Nanobody variants against a phage glutaredoxin-related protein: interface notes

The target is a glutaredoxin-related protein from an unclassified member of the Caudoviricetes, the tailed phages; the sequence used may be one domain of it. The binder is a nanobody of 114 residues. All structures and outcomes here are computed, not measured, so real binding could differ from what the models predict. Residues are numbered sequentially along each chain shown.

Target sequence: MFKIYGRNGCSSCVQAKALLESKGIPLEYLSIGKDYDLQKFMSFNPSHKTFPLITRVVEGVEKYVGGLTELKEILK

Starting nanobody sequence: QVQLVESGGGLVQAGGSLRLSCAASGSISIDNIIGWYRQAPGKQRELVAAIVGDGLTYYADSVKGRFTLSRDNAKNTVYLQMNSLKPEDTAVYYCNVELDREYWGQGTQVTVSS

In silico complex, binder last:
Amino acid sequence: MFKIYGRNGCSSCVQAKALLESKGIPLEYLSIGKDYDLQKFMSFNPSHKTFPLITRVVEGVEKYVGGLTELKEILK
Amino acid sequence: QVQLVESGGGLVQAGGSLRLSCAASGSISIDNIIGWYRQAPGKQRELVAAIVGDGLTYYADSVKGRFTLSRDNAKNTVYLQMNSLKPEDTAVYYCNVELDREYWGQGTQVTVSS
């Protein structure tokens, strides 16, 4: 299961969501300011400052994946 | 193309305050994350604070409670208010935004004397 940490007006966030949906992969889409804050966003990787930020839940543990580019690489 | 210009650095006594400015030119959205980083001599650059939107902020533990971010959307400028400064805050401070690539300012020196 993947989590997409996104924002309003983010085309790459929409693309990430659509990519996972097209492959039938479970996902949770989260909106900054509504579902999480910037503190949470930065806690995964302080160098990651673009939307989306994507994580994967494995055995109950949330692991950092990256952005849309990194998601595409995982799903090849 | 985006340009970031920092200003407001200088020499200040420990316990003092400084206000840094990051003026942005070019196509930057309020929804882009603007970060402040600092780098002391011989150390890695570290994220100090970040802001997105109208007040969604992040602060590193080392500056929390002493540093405050704000922005003036009409001027496309982000401010870093630094209070209760310590010698350990001495560094070059950079602002940064990531769009199609990372954009950095030239940096502004902050020196905190004992």

In the modelled starting complex, the nanobody covers a helical stretch of the target (Leu38, Gln39, Phe41, Met42) and nearby loops (Arg7, Ile32, Gly33 and Thr50 among them). In CDR1, binder Asp31 forms a salt bridge with target Arg7, and binder Ile33 sits against Leu38, Phe41, Lys49 and Phe51. In CDR2, binder Val52 touches Leu38, Leu56 covers Ile32 and Gly33, and Tyr58 lies over Leu38, Gln39 and Met42. Target Lys49 is the polar centre: binder Tyr37 (framework) and Asn96 (CDR3) hydrogen-bond to it, and Glu102 (CDR3) forms a salt bridge with it. Binder Glu98 rests on Thr50. This design is the first reference.

1. The first variant carries two CDR1 mutations, p.Asp31Leu and p.Ile33Met. It is expected to be a weaker binder than the reference, which stays in place. In the reference, Asp31 pairs its negative charge with target Arg7, while Ile33 fills a largely nonpolar area around Leu38, Phe41 and Phe51. The model cannot place either new side chain reliably. Leucine has no charge to offer Arg7, which may account for part of the loss, but the two mutations are not separated.

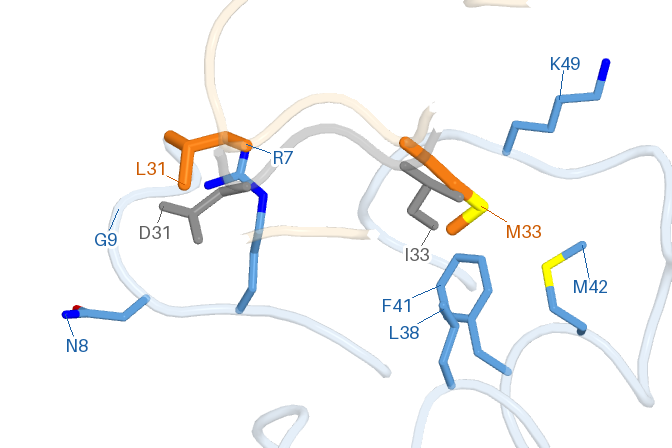
Close-up of p.Asp31Leu and p.Ile33Met near target residues Arg7, Leu38, Phe41, Met42 and Lys49, with old side chains gray, new ones orange and the target's residues blue. In every panel, a dashed line is a polar contact in that particular model; the discussion ignores those that don't recur across predictions.

2. The next variant has a single CDR2 mutation, p.Tyr58Asp. It is predicted to be harmful, and the reference is kept. Tyr58 spreads an aromatic ring over target Leu38, Gln39 and Met42; for Asp58 the model finds no dependable position. A likely reason is charge: aspartate is small and negative, and two of the three target residues here are nonpolar.

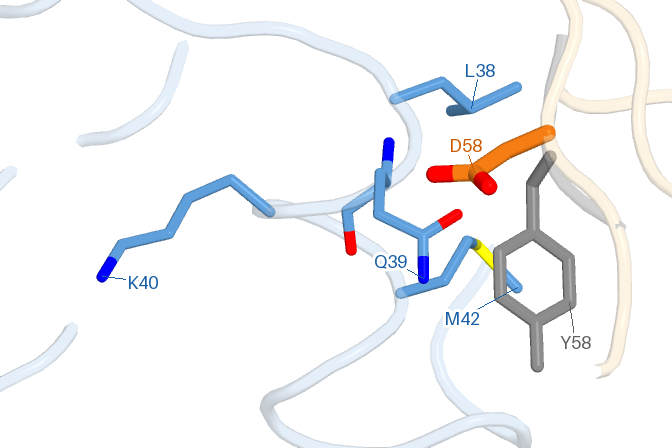
Close-up of p.Tyr58Asp, laid onto the earlier design's pose, near target residues Leu38, Gln39, Lys40 and Met42.

3. Two neighbouring CDR2 residues change together in this variant: p.Ala50Leu and p.Ile51Ala. The pair is expected to make a much weaker binder, so the reference does not move. Before the change, both residues only graze target Leu38. Afterwards neither has a trustworthy placement. The pair adds bulk at 50 and removes it at 51, and either shift could disturb the fit; this variant cannot say which matters.

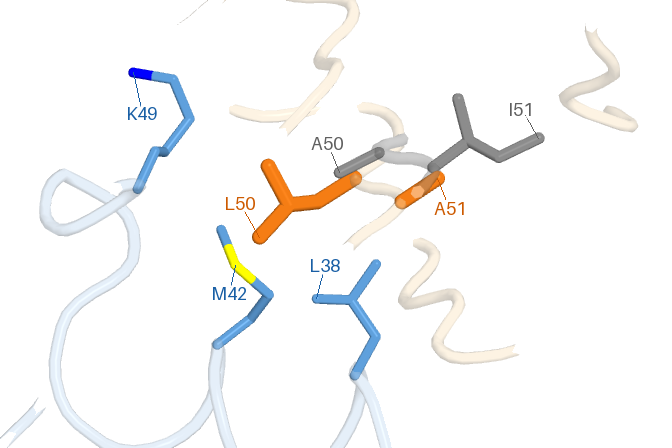
Close-up of p.Ala50Leu and p.Ile51Ala, laid onto the earlier design's pose, near target residues Leu38, Met42 and Lys49.

4. Here position 50 changes alone, with p.Ala50Thr. The mutation is predicted to be strongly harmful and is not carried forward. Ala50 makes only a light contact with target Leu38, and Thr50 cannot be positioned with confidence. Threonine is both larger and more polar than alanine. Since the leucine variant also added size here, limited room beside Leu38 is a plausible explanation, though not a proven one.

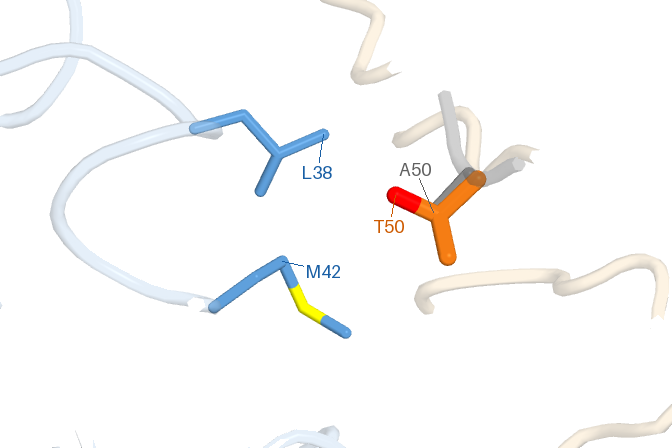
Close-up of p.Ala50Thr near target residues Leu38 and Met42.

5. This variant moves to CDR3 with p.Asn96Gly. It is predicted to be very helpful, a much stronger binder than the reference, and it becomes the new reference. The contacts alone would not suggest this: Asn96 hydrogen-bonds to target Lys49, whereas Gly96 has no side chain and merely brushes the same lysine. Glycine does give the loop more freedom, which may help it settle, but the listed contacts do not explain the gain.

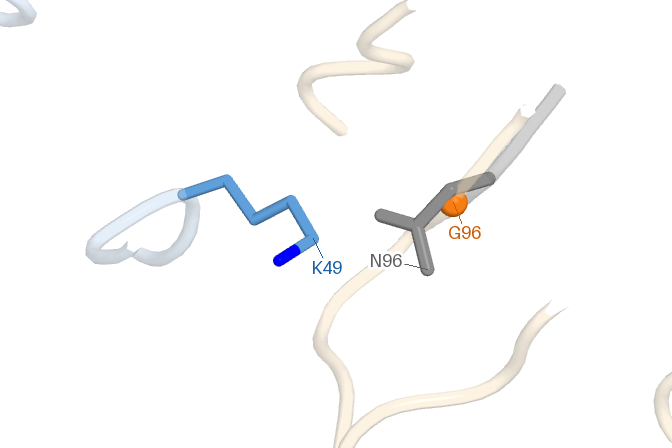
Close-up of p.Asn96Gly near target residue Lys49.

6. Built on the Gly96 reference, this variant combines p.Thr57Pro and p.Tyr58Arg in CDR2. It is expected to be a far weaker binder, and the reference stands. Thr57 lightly touches target Leu38 and Gln39, and Tyr58 covers Leu38, Gln39 and Met42. The model settles on no clear placement for either replacement. Arginine brings a positive charge to a mostly nonpolar spot, a problem resembling that of Asp58, but proline's share in the loss remains open.

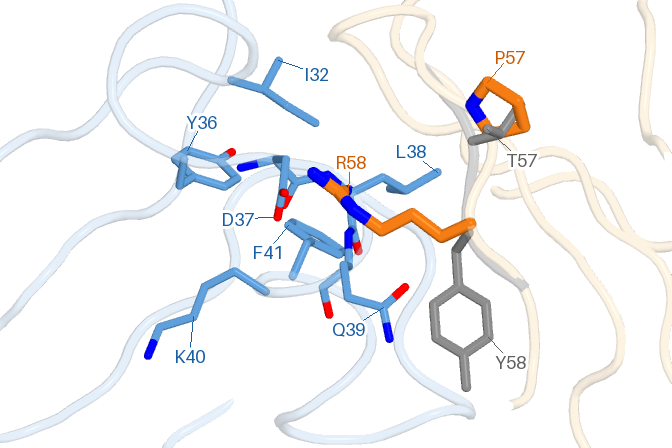
Close-up of p.Thr57Pro and p.Tyr58Arg, laid onto the earlier design's pose, near target residues including Ile32, Leu38, Gln39 and Phe41.

7. One CDR2 and one CDR3 mutation are paired next: p.Ile51Trp and p.Glu98Leu. Together they are predicted to be severely harmful, and the reference is unchanged. In the reference, the side chain of Glu98 hydrogen-bonds to the backbone of target Lys49 and lies against Lys49 and Thr50, while Ile51 only skims Leu38. Neither new residue is placed convincingly. Leucine cannot make glutamate's side-chain hydrogen bond, a probable cost, yet the much larger tryptophan could be to blame as well.

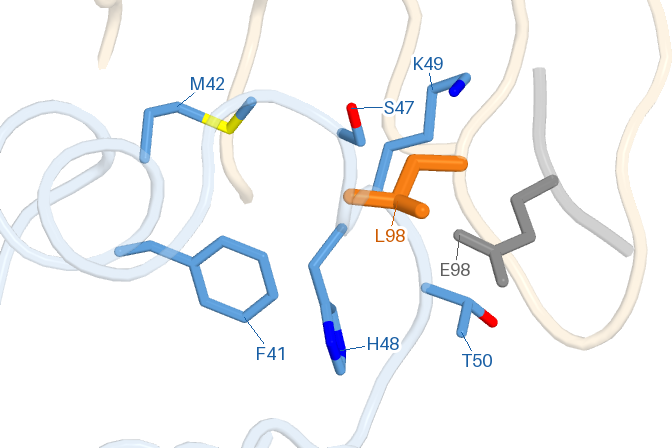
Close-up of p.Glu98Leu, laid onto the earlier design's pose, near target residues Phe41, Met42, Ser47, His48, Lys49 and Thr50.

8. Position 51 is now changed alone, with p.Ile51Met. The variant is expected to bind much more weakly, and the reference remains. Ile51 and Met51 both make the same faint contact with target Leu38, so the contacts do not explain the size of the drop. Methionine is longer and more flexible than isoleucine; the difference may be felt inside the nanobody rather than at the target.

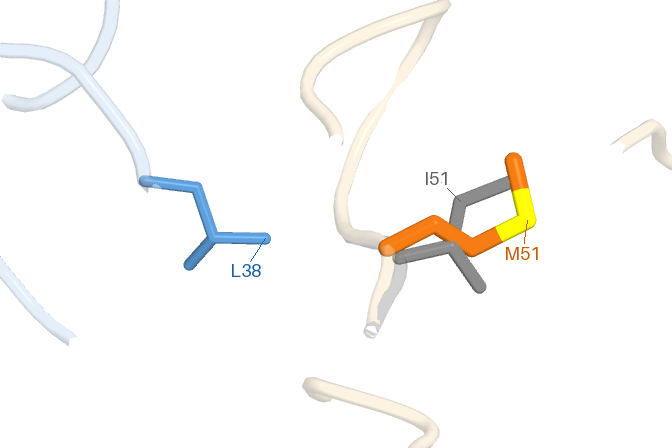
Close-up of p.Ile51Met near target residue Leu38.

9. In CDR2, this variant introduces p.Leu56Lys. It is predicted to be very harmful and is set aside. Leu56 sits against target Ile32 and Gly33, a nonpolar side chain on a nonpolar patch. Lys56 has no well-defined position in the model. Burying a positive charge against Ile32 would be unfavourable, which probably contributes.

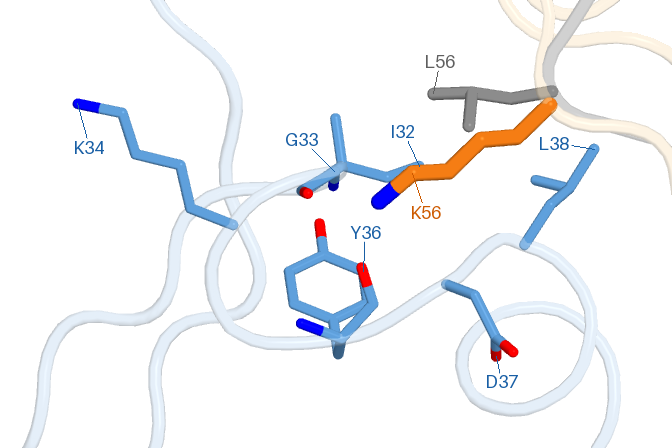
Close-up of p.Leu56Lys, laid onto the earlier design's pose, near target residues including Ile32, Gly33, Asp37 and Leu38.

10. The same position receives a subtler mutation, p.Leu56Ile. This too is expected to be a much weaker binder, so the reference holds. Ile56 keeps its contact with target Ile32 but exchanges Gly33 for Leu38. Both side chains are nonpolar and equal in size, so shape is the natural suspect: isoleucine branches closer to the backbone and may not fill the space beside Gly33.

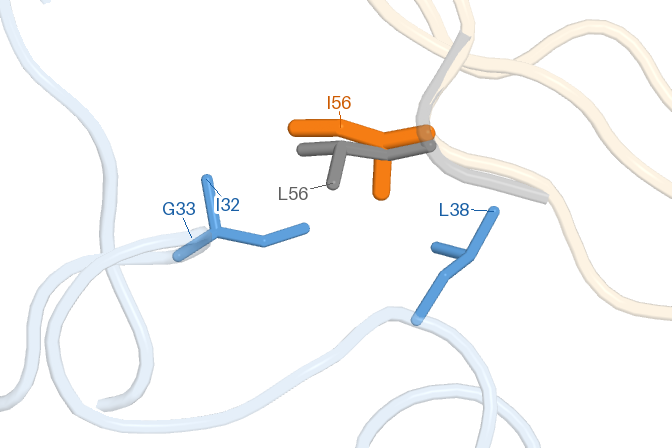
Close-up of p.Leu56Ile near target residues Ile32, Gly33 and Leu38.

11. Position 58 is tried again, this time with p.Tyr58Ala. The mutation is predicted to be helpful, and the variant becomes the new reference. Ala58 still rests on target Leu38, Gln39 and Met42, the three residues Tyr58 covered. In addition, Ala50 now lies against Met42, and the backbone of Tyr59 hydrogen-bonds to Gln39. A small, uncharged side chain may let the neighbouring residues approach more closely.

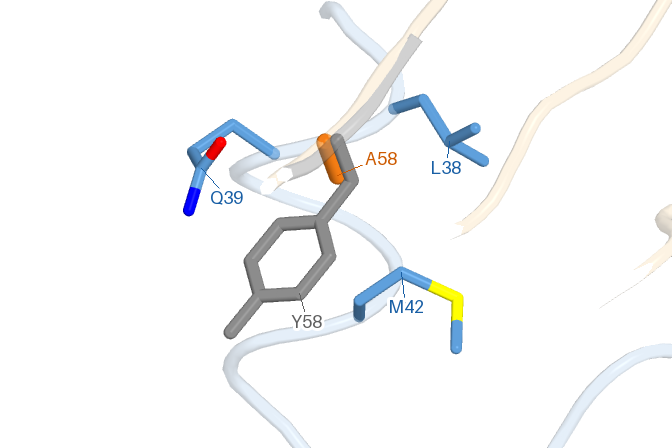
Close-up of p.Tyr58Ala near target residues Leu38, Gln39 and Met42.

12. On the Ala58 reference, this variant joins p.Thr57Phe in CDR2 with p.Gly96Asn in CDR3. It is expected to be a weaker binder, and the reference is kept. Phe57 touches target Leu38 and Gln39 as lightly as Thr57 did. Asn96 recovers its hydrogen bond to Lys49 and lies against it; Tyr37 also hydrogen-bonds to Lys49, and Leu56 gains contact with Gly33. The added contacts do not explain the loss. The result agrees with the earlier gain from Gly96, but it does not isolate position 96.

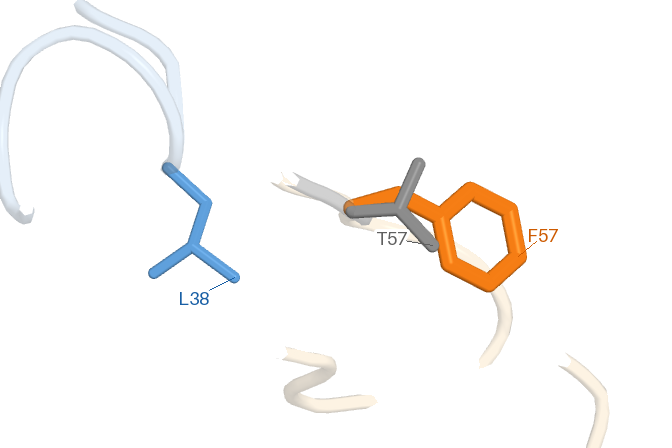
Close-up of p.Thr57Phe near target residue Leu38.

13. A larger CDR2 side chain is tested with p.Val52Tyr. It is predicted to be harmful, and the reference does not change. Val52 contacts only target Leu38, whereas Tyr52 reaches Arg7, Ile32, Leu38 and Phe51. The wider contact does not pay off in the prediction. Tyrosine's bulk may strain the surrounding fit, though the contacts do not show this directly.

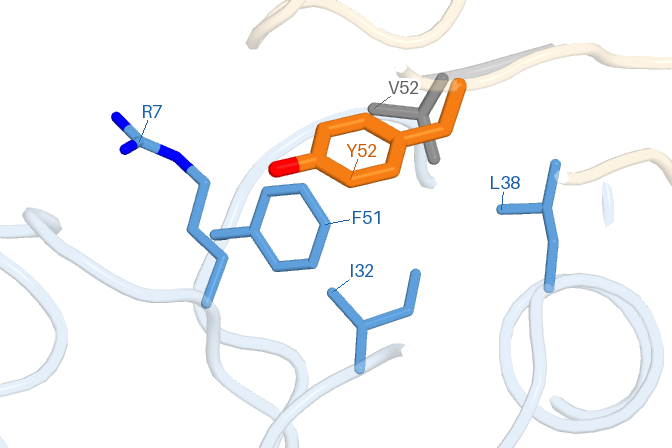
Close-up of p.Val52Tyr near target residues Arg7, Ile32, Leu38 and Phe51.

14. The alanine at position 58 is trimmed further by p.Ala58Gly. The variant is expected to be a far weaker binder, and Ala58 stays in the reference. Ala58 touches target Leu38, Gln39 and Met42; Gly58 has no settled placement. Glycine lacks the small nonpolar side chain that alanine offers, and it loosens the backbone, so either effect could matter.

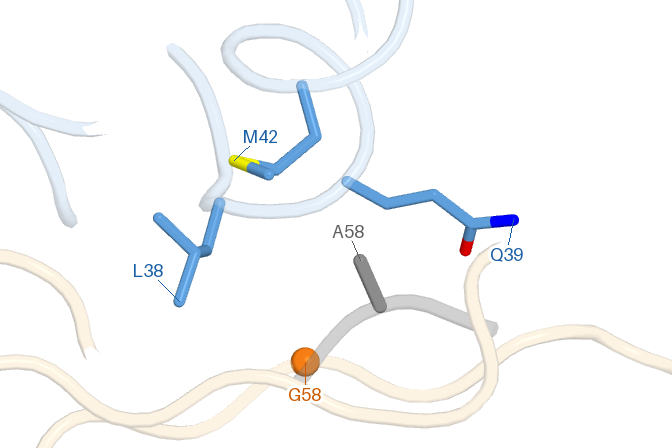
Close-up of p.Ala58Gly near target residues Leu38, Gln39 and Met42.

15. Two CDR2 mutations flank Ala58 in this variant: p.Thr57Phe and p.Tyr59Phe. Together they are predicted to be helpful, and both enter the new reference. Phe57 keeps the slight contact with target Leu38 and Gln39, and the backbone of residue 59 keeps its hydrogen bond to Gln39. Leu56 also comes to rest on Gly33. The pair makes this stretch less polar, which may suit nearby Leu38, but the credit cannot be divided between them.

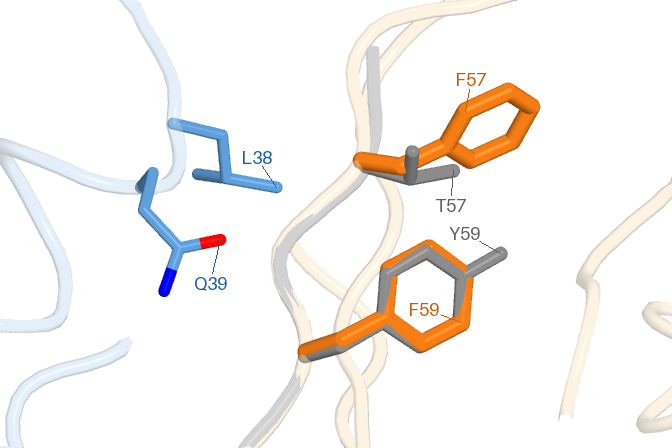
Close-up of p.Thr57Phe and p.Tyr59Phe near target residues Leu38 and Gln39.

16. This variant pairs p.Leu56Ala in CDR2 with p.Val97Phe in CDR3. It is expected to be a much weaker binder, and the reference stands. Leu56 covers target Ile32 and Gly33, while Val97 only grazes Lys49; the model places neither replacement confidently. Alanine offers less nonpolar surface than leucine, a likely cost, but the bulkier Phe97 may also contribute.

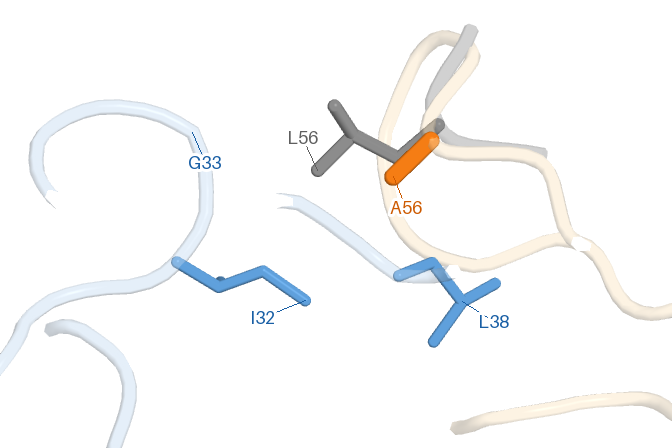
Close-up of p.Leu56Ala, laid onto the earlier design's pose, near target residues Ile32, Gly33 and Leu38.

The overall best design is therefore the variant from paragraph 15, which carries p.Thr57Phe, p.Tyr58Ala, p.Tyr59Phe and p.Asn96Gly relative to the start. It is predicted to be a much stronger binder than the starting nanobody, and its modelled interface is well defined.

Final nanobody sequence: QVQLVESGGGLVQAGGSLRLSCAASGSISIDNIIGWYRQAPGKQRELVAAIVGDGLFAFADSVKGRFTLSRDNAKNTVYLQMNSLKPEDTAVYYCGVELDREYWGQGTQVTVSS

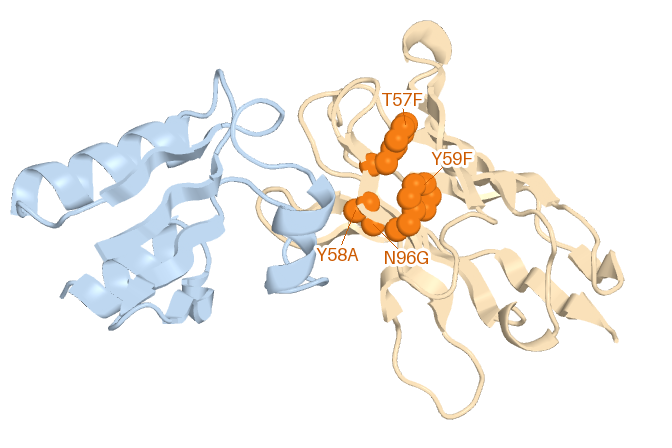
The whole final complex, with the target pale blue, the binder pale orange and the side chains that differ from the start shown as orange spheres.

What this target wants from a binder, as far as the predictions go, is a close nonpolar fit over its helix, framed by polar contacts at Lys49. Binder position 56 favors leucine against Ile32 and Gly33: lysine and isoleucine each fail alone, and alanine fails alongside Phe97. Position 58 favors alanine over Leu38, Gln39 and Met42; tyrosine is weaker, glycine and aspartate do poorly, and arginine does poorly together with Pro57. Positions 50, 51 and 52 favor the original alanine, isoleucine and valine, with added bulk at 50 or 52 best avoided. Phenylalanine at 57 and 59 is favored as a pair only. Around Lys49, Glu98 and Glu102 supply suitable negative charge, although Glu98 was replaced only together with Ile51 and Glu102 was never varied. Glycine is favored at 96, even at the price of a hydrogen bond. In CDR1, keeping Asp31 near Arg7 and Ile33 in its nonpolar surroundings is the safer choice, though the two were only changed together. The broader lesson is that, in these predictions, more contacts do not always mean a stronger binder.